Q: What are the target and the starting binder?

A: The target is a LysM domain-containing protein from Bacillaceae: MLGLVLFAGAAAAEKHYEVQSGDNVYRISQNYQVDVNAIIAANPSLSDPTYIKPGQTIKIPDESGTSFTVTAYTAGPESTGKEPGDPAYGITASGKVVEEGRTVACPQSLPFGTKIHIPKLDETYVCEDRGSAITNGHLDIYMEDLDDALEFGVQELQAKVWTY

The binder is a helical minibinder of 67 residues, starting as: MEEKRRILAEMQLMQMGIPPGSEEAKEAYEQFKNMPDEQVDDLYDELEKNMRFVFGDEFFEEFLAQQ

Folding the sequences together gives this model.
């Protein structure tokens, strides 16, 4: 017998934690057993995740992850100003060589090496790059083909974030 | 400059979670060994900035002292 599966009450309730004296984001992450970078990603209004104040509210993300504004970029001069043959061509801010399906530019609040899974794209990216326009709440995924990057445009997508 | 390239690789390994002695670690060392000096300087500054932002200045100074 095939039953209809409804998404009834499966919402893991988004939790909010009120910061106590002596807290930091890392300690909060341990208490909730949630990756520290997942918490940072869920709180884009934190300008400095190393400094939080008592009384401040911190959002604790659930299994559905966090929404990001997602764009796409290429290694070419249209995105970077570099040409094939330039010494830094295709080299990210972390020193890694760009790779489609892996390389993403992340806000500085998400460390290099942070993993980003976007279920709609069925891809797991790694924070390997930066960009001056890539601020909290924004991800810029690397694409080899300029037409693909332009077609991708700007999308609001759920992403699961972890350090590992 | 040789020491700087080595420390740059160690910073990348740490920040990216790359196991020492892995093939990926070897590739990192080879990449930076052959990289132009100006590019090495730029990457070093970028990775240092990232470490200080994420982990704090004291952490970075201790990391350097262990290199």
């Amino acid at each position: 017998m095939l039953g209809l599966v409804l998404f009834a009450g499966a919402a893991a309730a988004e939790k909010h934690y009120e910061v106590q004296s002596g807290d930091n984001v890392y300690r909060i992450s341990q208490n909730y057993q949630v990756d520290v970078n997942a918490i940072i990603a869920a709180n884009p209004s934190l300008s400095d995740p190393t400094y939080i104040k008592p009384g401040q509210t911190i959002k604790i993300p659930d299994e559905s992850g966090t929404s990001f504004t997602v764009t796409a970029y290429t290694a070419g001069p249209e995105s970077t100003g570099k040409e094939p043959g330039d010494p830094a061509y295709g080299i990210t801010a972390s020193g890694k060589v760009v790779e489609e399906g892996r390389t993403v530019a992340c806000p500085q609040s998400l460390p290099f090496g942070t993993k980003i899974h976007i279920p709609k794209l069925d891809e797991t990216y790694v924070c390997e790059d930066r960009g001056s326009a890539i601020t909290n709440g924004h991800l810029d995924i690397y694409m080899e083909d300029l037409d693909d990057a332009l077609e991708f445009g700007v999308q609001e997508l759920q992403a699961k974030v972890w350090t590992y | 400059m040789e020491e700087k390239r080595r420390i740059l690789a160690e910073m990348q390994l740490m920040q990216m979670g790359i196991p020492p002695g892995s093939e990926e670690a070897k590739e990192a060392y080879e990449q930076f060994k052959n990289m132009p000096d100006e590019q090495v300087d730029d990457l070093y500054d970028e990775l240092e900035k990232n470490m200080r932002f994420v982990f704090g200045d004291e952490f970075f100074e201790e990391f350097l002292a262990q290199q």

All structures and binding outcomes here are computational estimates, and none has been measured.

Q: Where does the binder sit?

A: Mostly against target loops, including the stretch from A93 to K96 and the pair P111 and F112. The binder's first and third helices both meet target F112. Binder Q12 and Q31 hydrogen-bond to the backbone of target S94 and G95 respectively, and binder E24 forms a salt bridge with target K96.

Q: What happens in the first round, with E to T at position 46, L to M at 47 and V to P at 54?

A: The variant scores below the start. All three lie in the third helix, where E46 touches target A93 and F112, L47 touches S94 and F112, and V54 meets P111. The variant cannot be placed reliably, so its contacts are unknown. Proline may disrupt the helix, but its effect is not isolated.

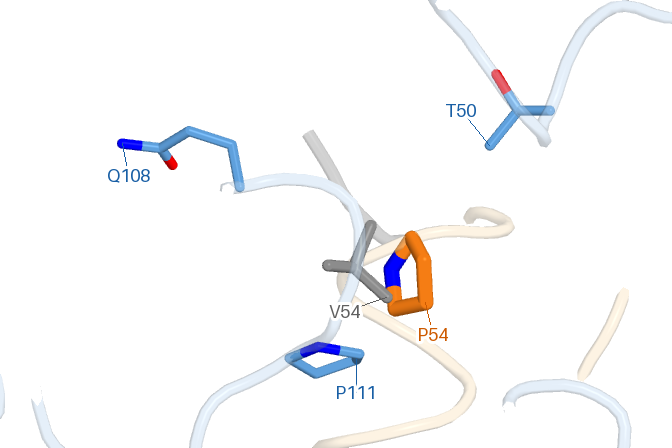
V to P at position 54 near target T50, Q108 and P111, with the old side chain gray, the new one orange and target residues blue. The close-ups each come from a single predicted structure, whose polar contacts are dashed; a bond that most other predictions lack is treated as absent in the text.

Q: What about E to K at position 46, F to W at 53 and V to A at 54?

A: Predicted binding is weaker, so the start remains the current lead. The substitutions reverse a charge beside target F112, enlarge the ring that lies against P49, Q108 and S109, and trim the side chain facing P111. No dependable bound structure emerges to separate their effects.

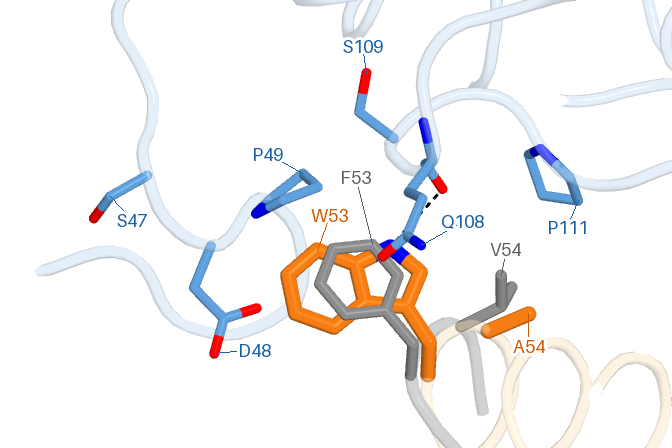
F to W at position 53 and V to A at 54, with target P49, Q108, S109 and P111.

Q: And K to R at position 49 alone?

A: It is predicted to be deleterious. Binder K49, in the third helix, only grazes target Q108, and arginine keeps its charge. Yet the variant's placement becomes uncertain, which so faint a contact does not explain.

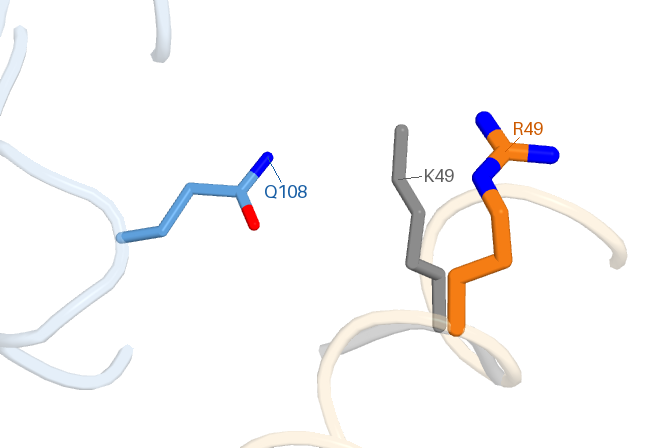
K to R at position 49, overlaid on the earlier design's pose beside target Q108.

Q: How does the binder fare with Q to N at position 12, E to Q at 24 and F to T at 53?

A: Predicted affinity is lower, and the binding arrangement is unclear. Asparagine may be too short to reach the target S94 backbone, glutamine lacks the charge for the K96 salt bridge, and threonine offers P49 less surface. Any of these could contribute.

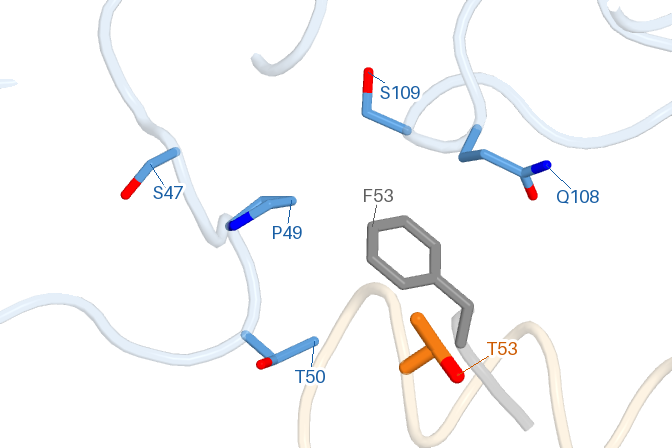
F to T at position 53, near target P49, Q108 and S109.

Q: What does L to V at position 43 do?

A: It is predicted to boost binding and gives a new current lead. In the third helix, leucine rests against target A93 and G95, while valine meets S94 and G95. Binder N50 also gains a hydrogen bond to the target F112 backbone, though binder M16 loses touch with G113. The shorter side chain may let the helix settle closer against this loop.

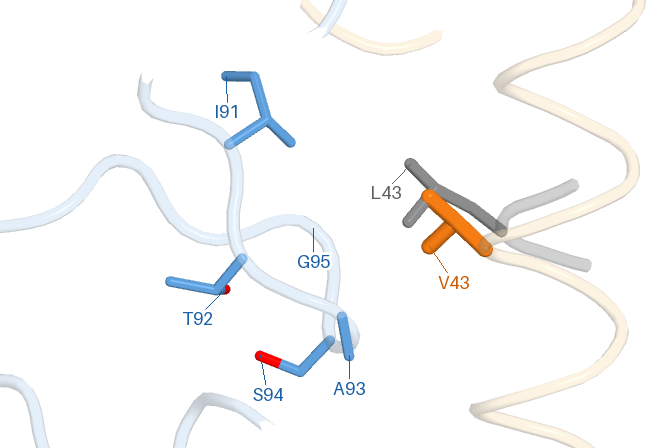
L to V at position 43, with target residues I91 through G95.

Q: Next comes L to F at position 47. What is the result?

A: It scores far below the current lead. Leucine fits against target S94 and F112, whereas the phenylalanine variant has no trustworthy placement. The rigid ring may be hard to accommodate among this design's particular side chains.

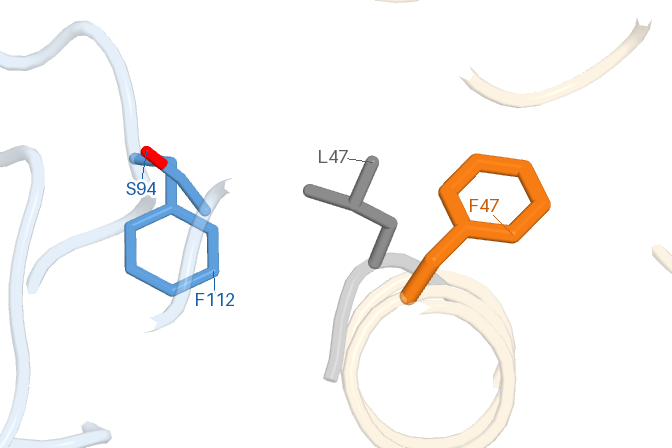
L to F at position 47, superimposed on the earlier design's pose with target S94 and F112.

Q: What follows from Q to F at position 15, M to F at 16 and N to Q at 50?

A: Predicted binding is stronger, and all three are carried forward. In the first helix, F15 leans on target F112, which glutamine only brushed. F16 keeps methionine's contacts with K96, F112 and E128 and adds S94, G113 and V126, suggesting that the flat ring fills this hollow more completely.

In the third helix, Q50 still touches target P111 and F112 and hydrogen-bonds to R130, but loses asparagine's bond to the F112 backbone. Binder Q39 gains one to the target P87 backbone. The credit belongs to the three substitutions as a group.

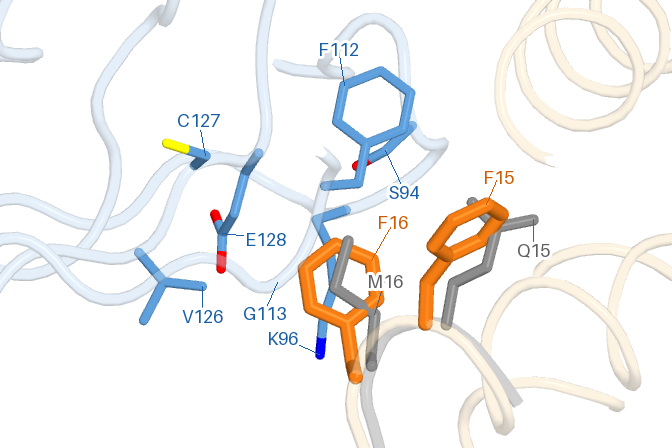
M to F at position 16 and Q to F at 15, with target S94, K96, F112, G113, V126 and E128.

Q: How about F to R at position 53?

A: Predicted affinity is much lower. The ring lies against target P49 and S109, and with a flexible, charged side chain in its place the complex is no longer predicted with confidence. This design may depend on that ring contact, though the reason is unclear.

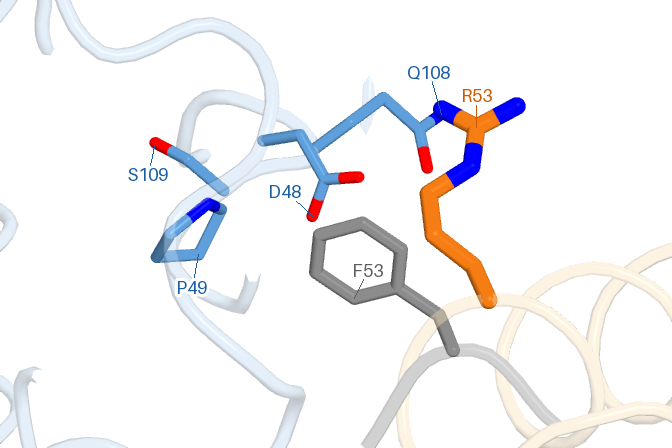
F to R at position 53, beside target D48, P49, Q108 and S109.

Q: Suppose the substitutions are F to W at position 16, E to L at 46 and Q to L at 50?

A: Together they are predicted to diminish binding sharply, leaving no reliable arrangement. Tryptophan may overfill the hollow by target F112 and V126. The leucines remove a charge beside A93 and the amide that bonds to R130. The individual costs are unknown.

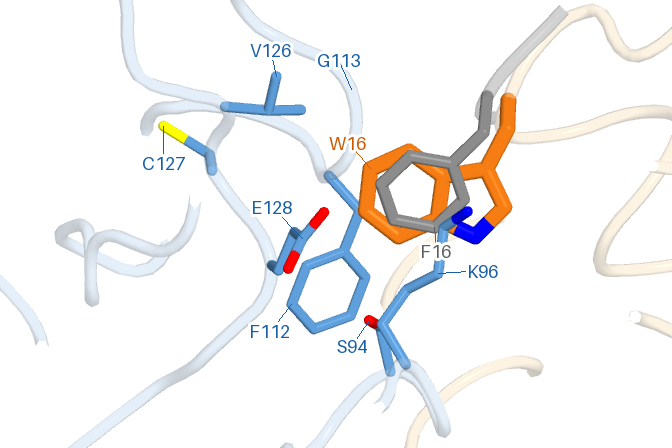
F to W at position 16, laid over the earlier design's pose with target K96, F112, V126 and E128.

Q: And I to L at position 18, Q to N at 31 and Q to K at 50?

A: This variant scores far below the current lead, and its position on the target is unresolved. Binder I18, in a loop, only skims target K96. Shortening Q31 in the second helix could break its bond to the G95 backbone, and lysine at 50 would bring a positive charge near target R130. Neither explanation is tested separately.

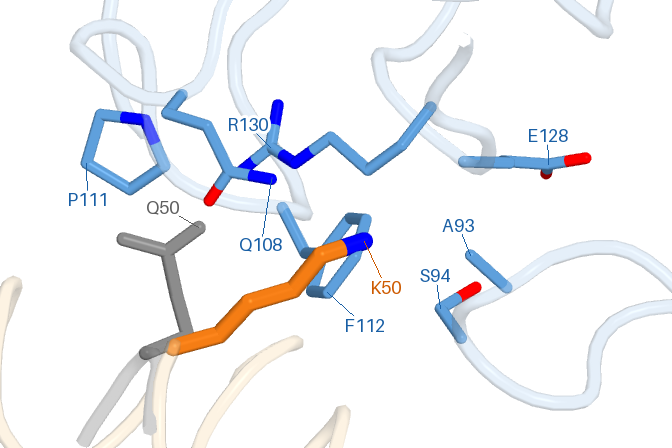
Q to K at position 50, overlaid on the earlier design's pose with target P111, F112 and R130.

Q: What comes of Q to V at position 39?

A: The substitution is predicted to be beneficial and joins the current lead. Glutamine, early in the third helix, bonds to the target P87 backbone and touches A88. Valine gives up that bond but nestles against both residues, and binder P36 now meets P87 too. A compact nonpolar group seems to suit this proline and alanine surface better.

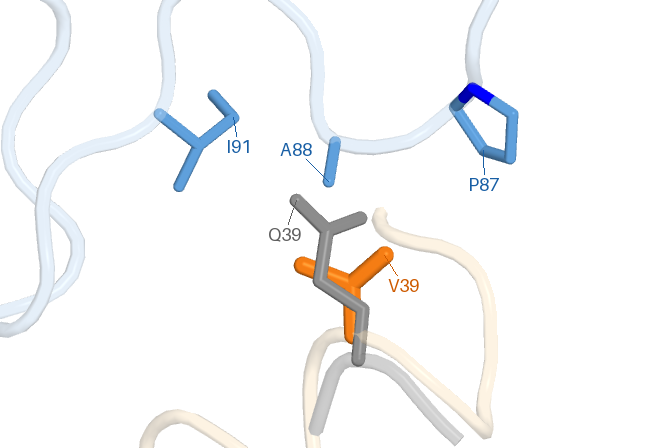
Q to V at position 39, with target P87, A88 and I91.

Q: What does F to R at position 53 do in this background?

A: It is predicted to be roughly neutral, and is not kept. The ring's contact with target P49 gives way to contact with Q108 and a hydrogen bond to its backbone. Only V39 distinguishes this background from the earlier attempt, so a better fit there may make the ring dispensable.

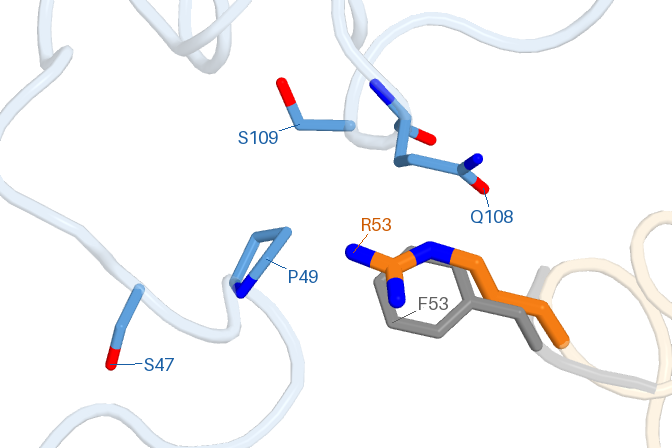
F to R at position 53, with target S47, P49, Q108 and S109.

Q: What about F to S at position 15, L to F at 47 and F to R at 53 together?

A: The combination scores above the current lead and replaces it. S15 still touches target F112 and adds a hydrogen bond to its backbone. F47 meets S94 and F112, as leucine did, and R53 trades the P49 contact for a bond to the S47 backbone. Binder Q50 switches its backbone partner from target Q108 to F112, while binder V54 leaves P111.

Small serine may make room for F47, which fared badly alone, but other positions have changed since then too. No single substitution can claim the gain.

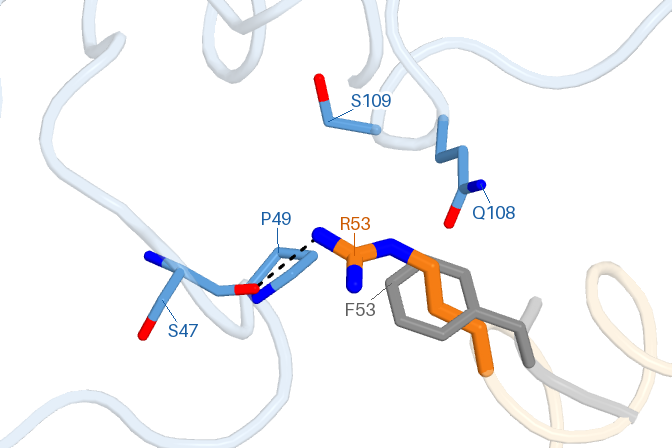
F to R at position 53, shown among target S47, P49, Q108 and S109.

Q: What happens with F to M at position 16?

A: Predicted binding is far weaker. The ring spans target S94, K96, F112, G113, V126 and E128, and restoring methionine leaves no convincing complex. This isolated substitution suggests that the current lead relies on the ring's broad, rigid surface, although earlier designs could dock with methionine.

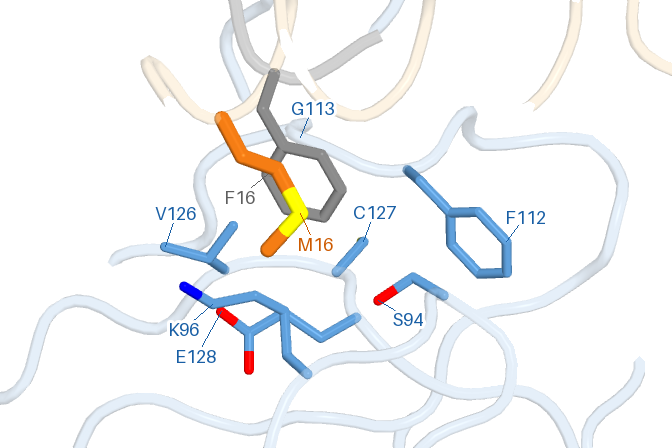
F to M at position 16, with target S94, K96, F112, G113, V126 and E128.

Q: And E to A at position 38?

A: Predicted affinity is about the same, so the current lead stays. This third-helix glutamate only brushes target P87, and alanine makes no consistent contact, as befits a position at the rim.

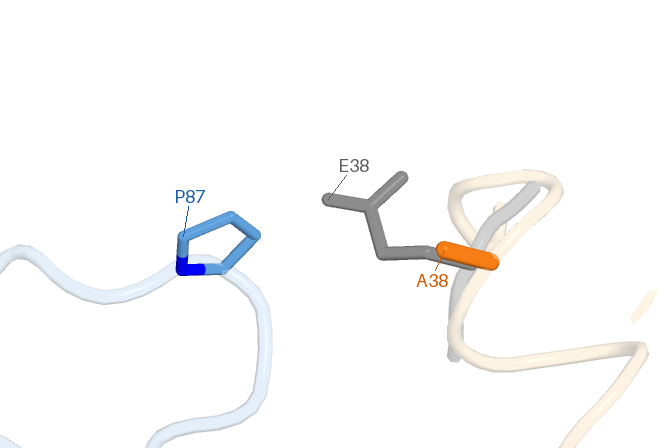
E to A at position 38, near target P87.

Q: How do S to F at position 15, Q to W at 50 and F to Y at 60 fare?

A: They are predicted to be strongly deleterious. F15 touches target F112 but lacks serine's hydrogen bond. W50 keeps the P111 contact and bonds to the Q108 backbone, but loses glutamine's bonds to F112 and R130. Binder R53 also loses its bond to target S47. Position 60, in the fourth helix, has no stable target contact either way. The lost hydrogen bonds plausibly account for the drop.

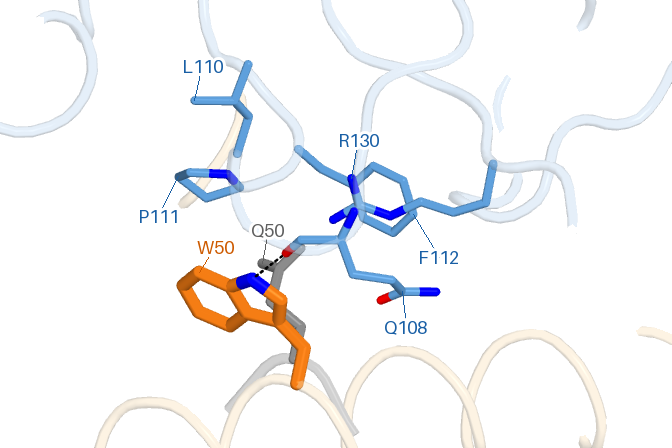
Q to W at position 50, with target Q108, P111, F112 and R130.

Q: What about F to V at position 16, P to V at 36 and Q to L at 50?

A: The variant scores far below the current lead and cannot be positioned with confidence. Valine at 16 probably underfills the hollow, the loop substitution at 36 replaces the proline touching target P87, and leucine's side chain cannot hydrogen-bond to F112 or R130. Their shares cannot be separated.

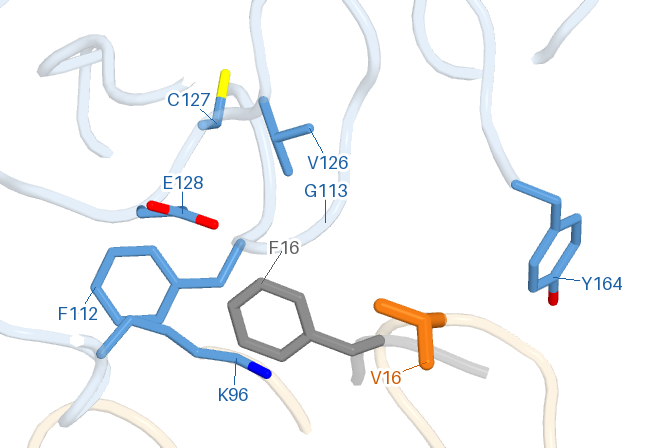
F to V at position 16, with target K96, F112, G113, V126 and E128.

Q: Which design comes out best overall?

A: The one from round 13, carrying S15, F16, V39, V43, F47, Q50 and R53. Its interface is confidently modelled, and its predicted binding is far stronger than the start's.

Its sequence is: MEEKRRILAEMQLMSFGIPPGSEEAKEAYEQFKNMPDEVVDDVYDEFEKQMRRVFGDEFFEEFLAQQ

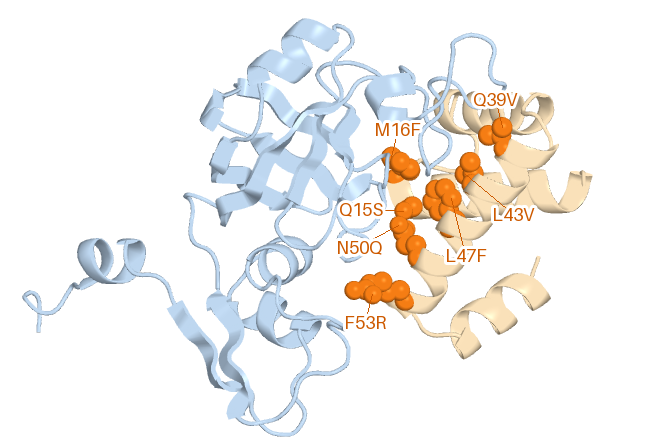
The whole final complex, with the target pale blue, the binder pale orange and side chains that differ from the start as orange spheres.

Q: What does this target want from a binder?

A: The predictions favor phenylalanine at binder position 16, in the hollow by target F112, G113 and V126. They also favor compact valines at 39, against P87, A88 and I91, and at 43, against A93 through G95. Each of these three has support from a single substitution.

Around them, the favored design uses polar side chains. S15 and Q50 bond to the target F112 backbone, and Q50 also reaches R130. Q12, E24 and Q31 keep their links to S94, K96 and G95, though none is tested alone. F47 and R53 depend on context and improve predicted binding only as a group with S15.

The predictions argue against giving up phenylalanine at 16 and, less directly, against leucine, lysine or tryptophan at 50. They also discourage adding F47 or R53 without regard to the rest of the interface.